The target is a DOMON-like domain-containing protein from unclassified Gammaproteobacteria.

Target sequence: MQIASLQPHPDTPCSAVKAIQVLLRFRPDGALLLDYRIEGDMVALRIPDPVPPARVDGLWQHTCLEAFVMAGEGPGYREFNLSPSGAWQAYDFRGYRDGGEPAAIALSPSLCGRSPQACSLAVALSPLPPGPVLRLGLSAVIEETNGRLSYWALRHPSGRPDFHYTGAFALTLEQLA

Starting minibinder sequence: MTQEEKDKIELEKLAGKFKKLIKDGSKEAKEEAVKLFDTVPQKFEVAIANLLMESGLLNGYQQ

All structures and binding outcomes here are computed predictions, and none has been measured.

## Trial 1: F37N+E45F+L52M

In the starting binder, F37 on helix 2 lies against the target's M1, L23 and R25. On helix 3, E45 forms salt bridges with target R25 and R27 and rests on L33, while L52 grazes target I3. With these swaps, predicted affinity falls sharply, and the model cannot place the binder with confidence. Losing an aromatic surface or an acid beside arginines could each be costly.

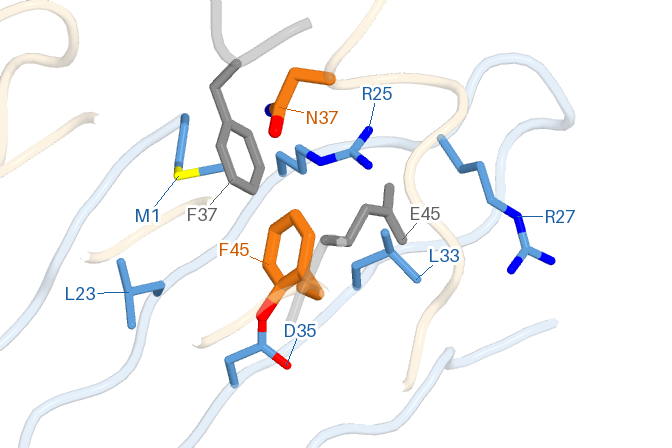
E45F and F37N near target M1, L23, R25 and R27, with old side chains gray, new ones orange and target residues blue. In every panel, a dashed line is a polar contact in that particular model; the text goes by what most predictions agree on, which may be fewer bonds.

## Trial 2: E45H

This swap changes only the binder's glutamate that pairs with target R25 and R27. The variant is predicted to bind worse than the starting design, and its placement is uncertain. Histidine carries no negative charge and is less flexible, so it probably makes a poorer partner for the arginines.

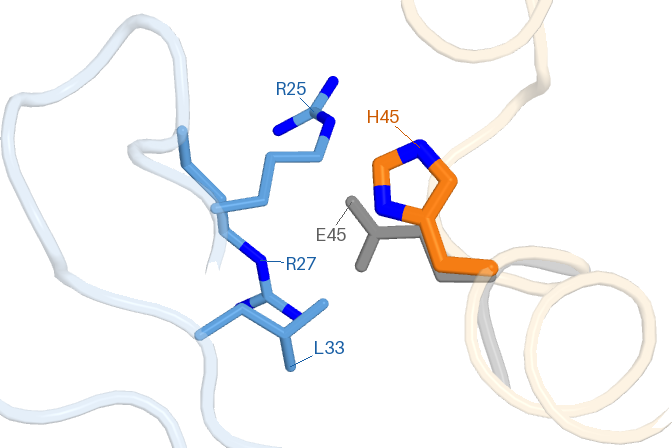
E45H laid onto the earlier design's pose, beside target R25, R27 and L33.

## Trial 3: A49R+L52V+Q62L

The binder's small A49 sits against target L23 and D35, L52 skims I3, and Q62 in the tail touches Q2. The variant comes out far behind in the prediction. No reliable pose emerges. Arginine might pair with D35 in principle, but may be too large for a space that alanine fills; the other swaps could also contribute.

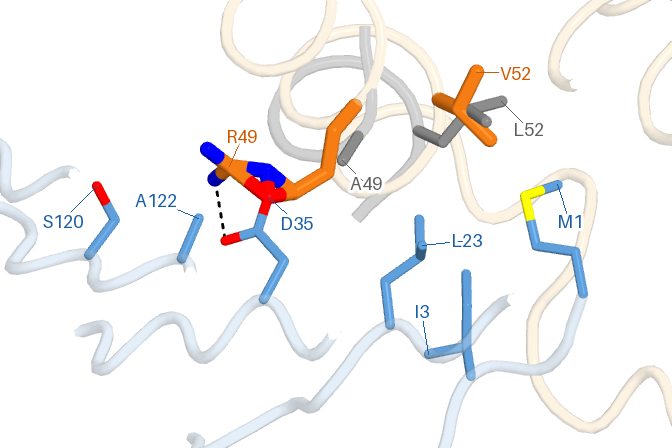
A49R and L52V near target I3, L23 and D35.

## Trial 4: Q42Y+N50Q+Q63N

Binder Q42, early in helix 3, rests on target R27. N50 only brushes target D35, R37 and S120, and the terminal Q63 has no steady partner. This variant ranks far higher and becomes the best design so far.

Y42 packs against target L33 and L111 and hydrogen bonds to the backbone of P109 and A122, while Q50 and N63 make only glancing contacts. Elsewhere, binder E45 gains contact with target A122, M53 leaves D35, and N59 loses its hydrogen bond to Q21. Tyrosine is the likeliest contributor, since its ring suits the leucines and its hydroxyl suits backbone groups, though the swaps are not tested separately.

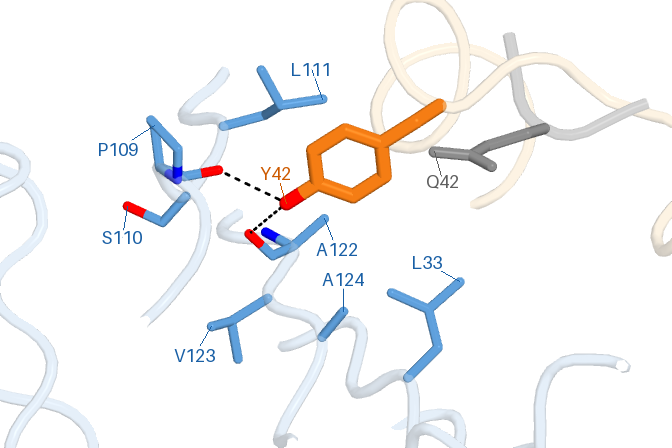
Q42Y among target L33, P109, L111 and A122.

## Trial 5: F37Y+E45F

Binder F37 covers target M1, L23 and R25, with a backbone hydrogen bond to R25. E45 now pairs with target R25 and lies against L33, A122 and the like-charged D35. The variant is much less likely to bind, by the model, and has no dependable pose. Removing the repulsion from D35 may not repay the lost salt bridge, and the added hydroxyl at 37 may also fit poorly.

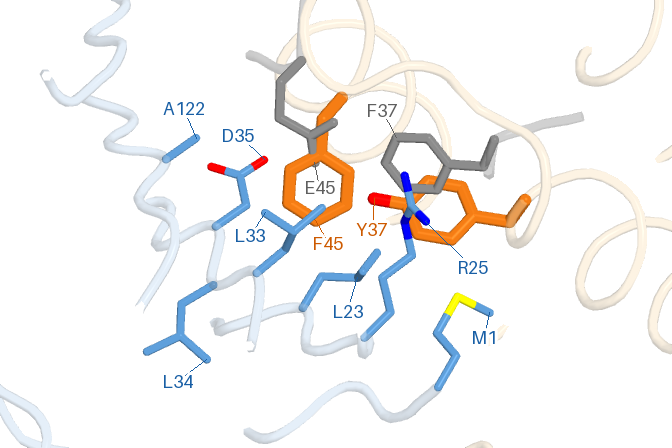
E45F and F37Y near target M1, L23, R25, L33 and D35.

## Trial 6: Y42H+K43E+E54D

Binder Y42 joins the target's L33 and L111 to the backbone of P109 and A122. K43 grazes target L111, and E54 packs and forms a salt bridge with target R37. Predicted affinity falls a long way.

H42 rests on target R27, as glutamine did, and E43 finds no steady partner. D54 keeps the salt bridge but not the packing. Binder M53 and N59 recover their starting contacts, and E45 leaves target D35 and A122. This return toward the starting arrangement suggests that tyrosine helps set how the binder sits.

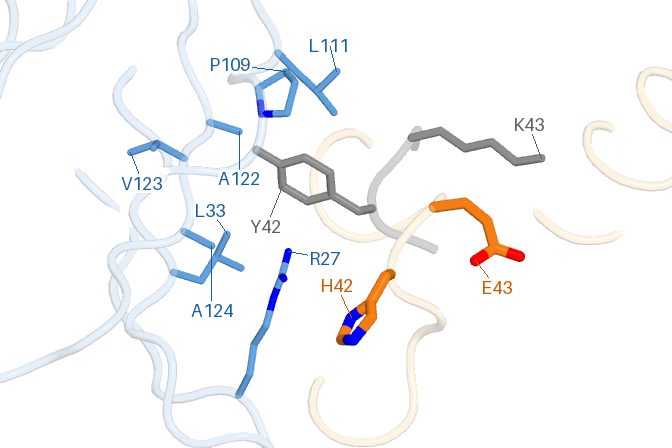
Y42H and K43E near target R27, L33, L111 and A122.

## Trial 7: F37Q+Y42I

These swaps replace the binder's ring on target M1, L23 and R25 and its ring on target L33 and L111. The design ranks far lower, with no trustworthy pose. Isoleucine is hydrophobic but cannot supply tyrosine's side-chain hydrogen bonds, and glutamine offers less nonpolar surface than phenylalanine. Either loss could matter.

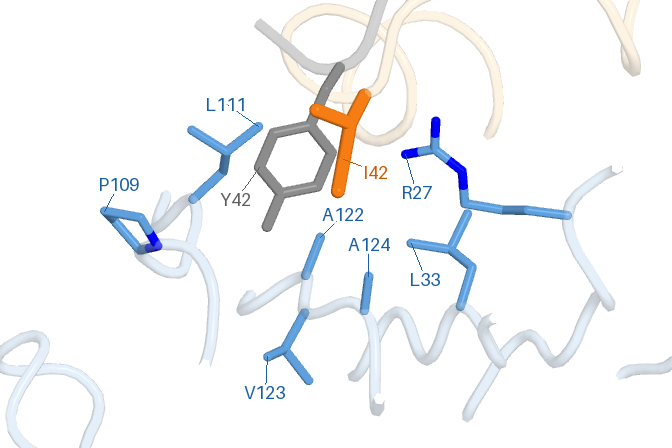
Y42I near target L33, P109, L111 and A122.

## Trial 8: L58F

L58, in the binder loop after helix 3, makes only faint contact with target M1, I3 and L23. The variant is predicted to bind better, and F58 is carried forward.

F58 packs against target M1 and I3, and its backbone hydrogen bonds to that of I3. The larger ring probably fills a gap and steadies the loop along the target's first strand. Binder D38 also reaches target P28, and Q50 packs and hydrogen bonds with target R37. In exchange, binder Y42 loses its L33 contact and P109 hydrogen bond, and V46 draws away from A122.

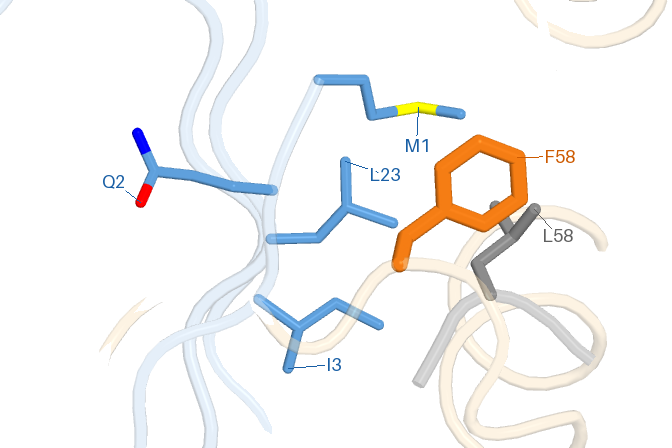
L58F beside target M1, Q2, I3 and L23.

## Trial 9: V46R+A49I+F58I

Binder V46 lightly touches target D35, L111, S120 and A122, A49 sits on D35, and F58 covers M1 and I3. The variant lands far behind the best design so far in the prediction. Its pose is unresolved, but larger residues at 46 and 49 may hold helix 3 off the target's strands, and the loop also gives up its ring.

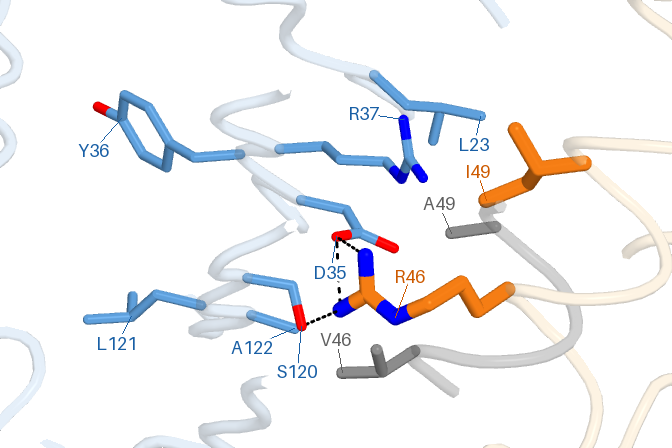
V46R and A49I near target L23, D35, S120 and A122.

## Trial 10: Q50F+L52G+M53S

Binder Q50 hydrogen bonds to target R37, and L52 now packs on M1 and L23. M53 reaches across target I3, Q21, V22, L23, D35 and R37. The variant is predicted to bind far worse, and the model settles on no clear placement. Glycine and serine would strip nonpolar bulk from the middle of the interface, and glycine may loosen the helix. F50 also cannot replace glutamine's hydrogen bond.

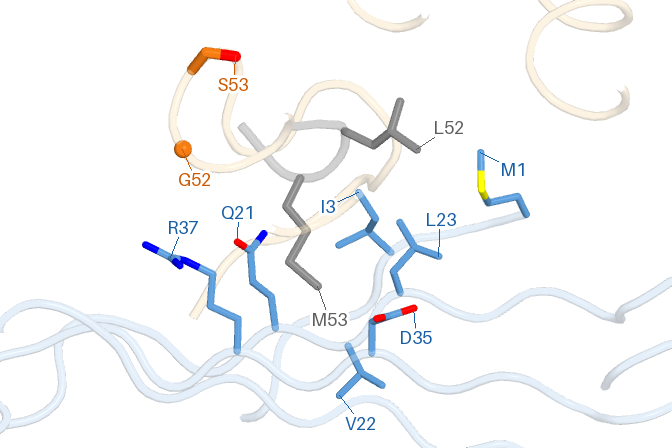
M53S and L52G laid onto the earlier design's pose, near target M1, I3, Q21, L23 and R37.

## Trial 11: E45N+A49N

Binder E45 and A49, a helical turn apart, both touch target D35, and E45 also pairs with R25. Predicted affinity drops steeply, leaving no credible pose. Asparagine is shorter than glutamate and uncharged, yet bulkier than alanine, so it may fall short at 45 while crowding 49.

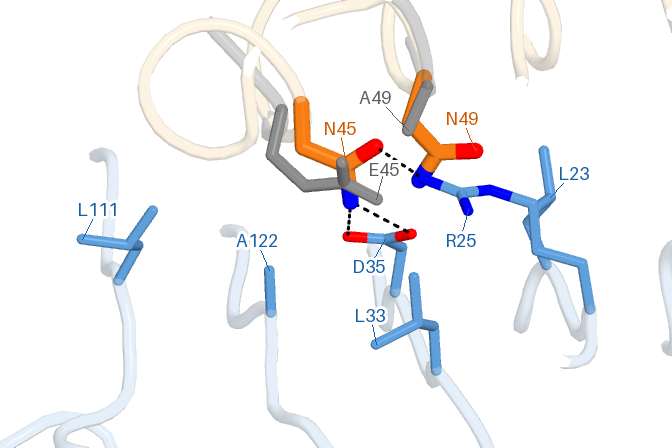
E45N and A49N near target L23, R25, L33 and D35.

## Trial 12: L52F+M53F

Binder L52 lies on target M1 and L23, and M53 spans I3, Q21, V22, L23, D35 and R37. The pair comes out ahead in the prediction, and both swaps join the best design so far.

The phenylalanines touch the same target residues as their predecessors, and binder Y42 regains its hydrogen bond to the P109 backbone. The contacts alone say little about the gain. Broad, rigid rings may fill this patch more snugly, but their separate contributions are unknown.

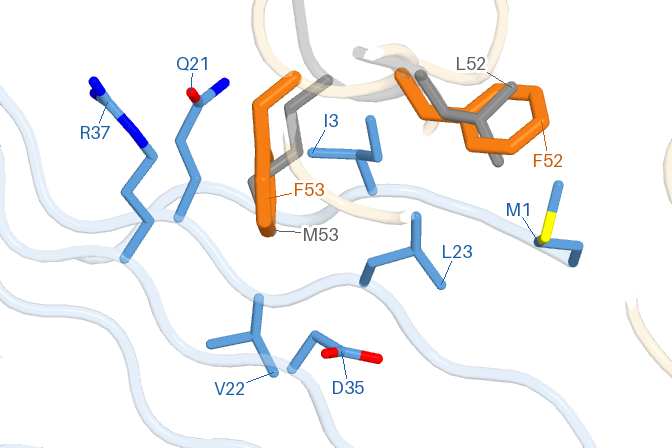
M53F and L52F against target M1, I3, Q21, L23, D35 and R37.

## Trial 13: F53Y+F58I+N63Q

Binder F53 occupies the patch around target I3, L23 and R37, F58 holds M1 and I3, and N63 rests on Q7. The variant ranks much lower.

Y53 adds hydrogen bonds to the target backbone at Q21, V22, L23 and D35. I58 touches target M1 and Q2 but loses I3, binder G60 also loses its backbone bond to I3, and Q63 merely grazes target L154 and R155. The loop's release may outweigh the new bonds, or burying a hydroxyl may itself be costly. More hydrogen bonds do not guarantee stronger predicted binding.

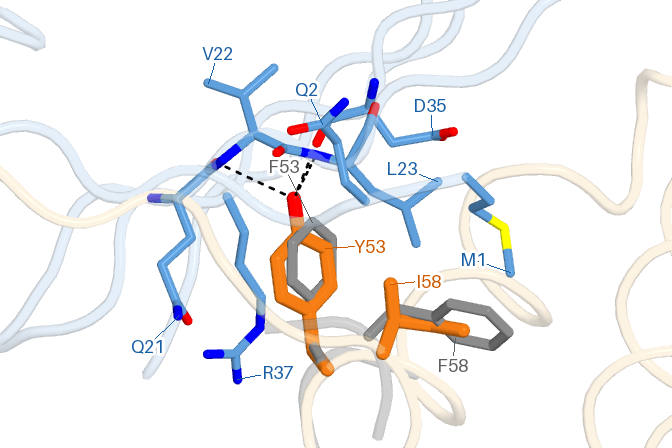
F53Y and F58I near target M1, Q2, Q21, V22, L23 and D35.

## Trial 14: Q50D+F53R+N59I

Binder Q50 and F53 both contact target R37, with F53 also covering the patch around L23. N59 skims target I3 and Q21. The variant is less likely to bind, by the model.

D50 forms a salt bridge with target R37, and I59 packs on I3. R53 touches target I3 and hydrogen bonds to the D35 backbone, but leaves Q21, V22 and L23 and brings positive charge close to R37. Binder F58 loses its packing on I3, Y42 its bond to P109, and E45 its contact with A122. Repulsion and poorer packing plausibly outweigh the new salt bridge.

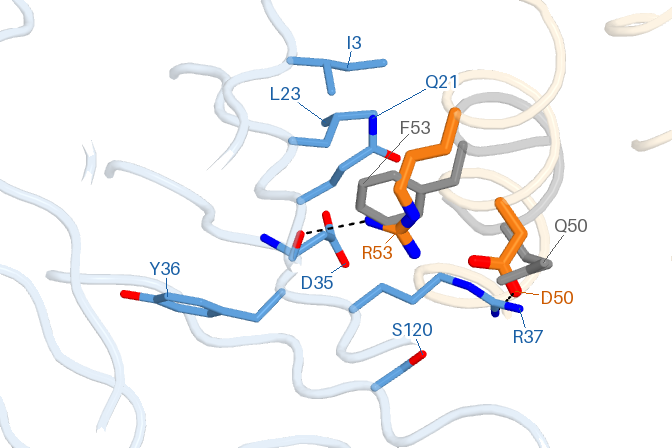
F53R and Q50D near target I3, L23, D35 and R37.

## Trial 15: E45D

Binder E45 pairs with target R25 while lying along L33, D35 and A122. Aspartate keeps the charge and is one carbon shorter. This variant is predicted to bind much worse.

D45 retains the salt bridge and L33 contact but no longer packs on D35 or A122. Nearby, binder Y42 loses target L111 and its hydrogen bonds to P109 and A122. Reaching R25 with a shorter side chain may shift the helix and dislodge the tyrosine, so even a conservative swap can affect a neighbor's contacts.

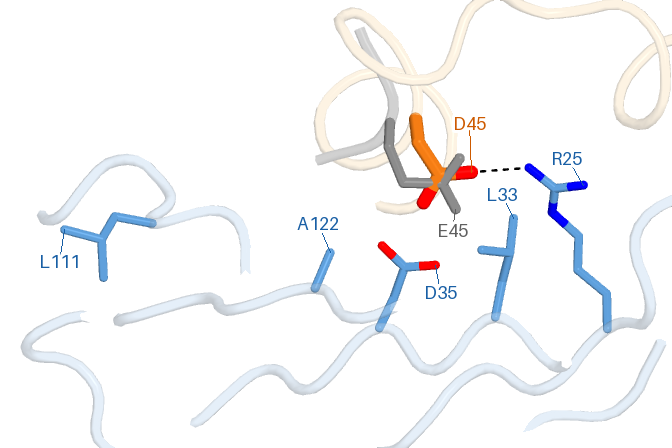
E45D near target R25, L33, D35, L111 and A122.

## Trial 16: D38E+F53E+F58L

Binder D38 touches target P28, F53 fills the patch around L23, and F58 lies on M1 and I3. The variant trails by a wide margin in the prediction, and its position on the target is uncertain. E53 would put a charge against hydrophobic residues and near target D35, while L58 undoes a swap that helped on its own. The effect of E38 cannot be separated from these.

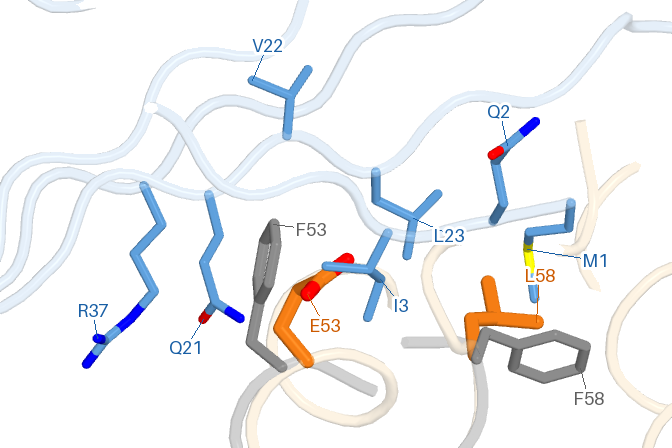
F53E and F58L laid onto the earlier design's pose, near target M1, I3, Q21, L23 and R37.

## Trial 17: E45Q

Binder E45 bridges to target R25 and touches L33, D35 and A122. Glutamine keeps its length but removes its charge. Predicted affinity falls, though less than with aspartate.

Q45 hydrogen bonds to R25 and still touches A122, but loses the packing on L33 and D35. Together with E45D, this suggests that both charge and reach matter, with reach perhaps the more important.

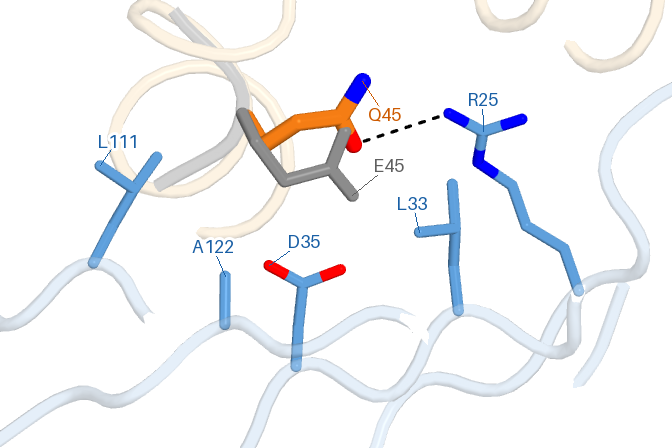
E45Q beside target R25, L33, D35 and A122.

## What the predictions favor

The best design overall comes from trial 12 and carries Q42Y+N50Q+L52F+M53F+L58F+Q63N. It ranks far higher than the starting design, and its interface is predicted with confidence.

Final sequence: MTQEEKDKIELEKLAGKFKKLIKDGSKEAKEEAVKLFDTVPYKFEVAIAQLFFESGLFNGYQN

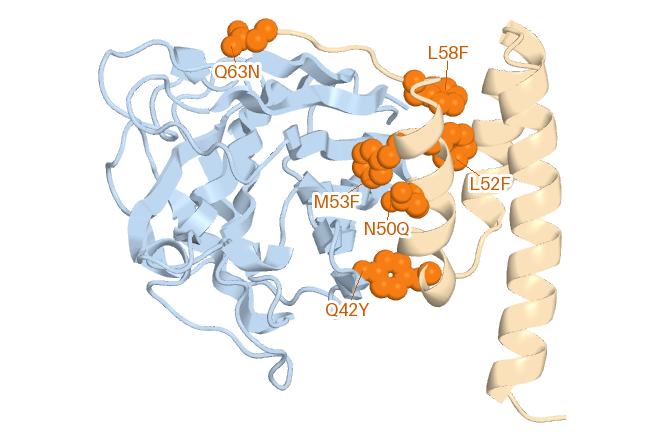
The final complex, with the target pale blue, the binder pale orange and side chains that differ from the start shown as orange spheres.

The predictions favor a binder that lays helix 3 across the target's strands, with aromatic side chains at either end of the contact. Tyrosine at binder position 42 meets target L33 and L111 and bonds to nearby backbone. Phenylalanines at 52, 53 and 58 cover the patch around target M1, I3 and L23, with F37 alongside. Only F58 has support from a single swap. The binder's loop adds backbone bonds to target I3 through F58 and G60, and its Y61 packs on target A4, L154, A170 and L171.

Between the aromatic groups, the model prefers glutamate at 45, with the length and charge to pair with target R25. Q50 offers a polar partner for target R37. Positions 46 and 49 appear to need small side chains, although larger ones are tried only alongside other swaps.

The predictions argue against shortening or neutralizing E45. More tentatively, they argue against crowding 46 and 49, removing the rings at 37, 42 or 58, and placing a small, polar or charged side chain at 53.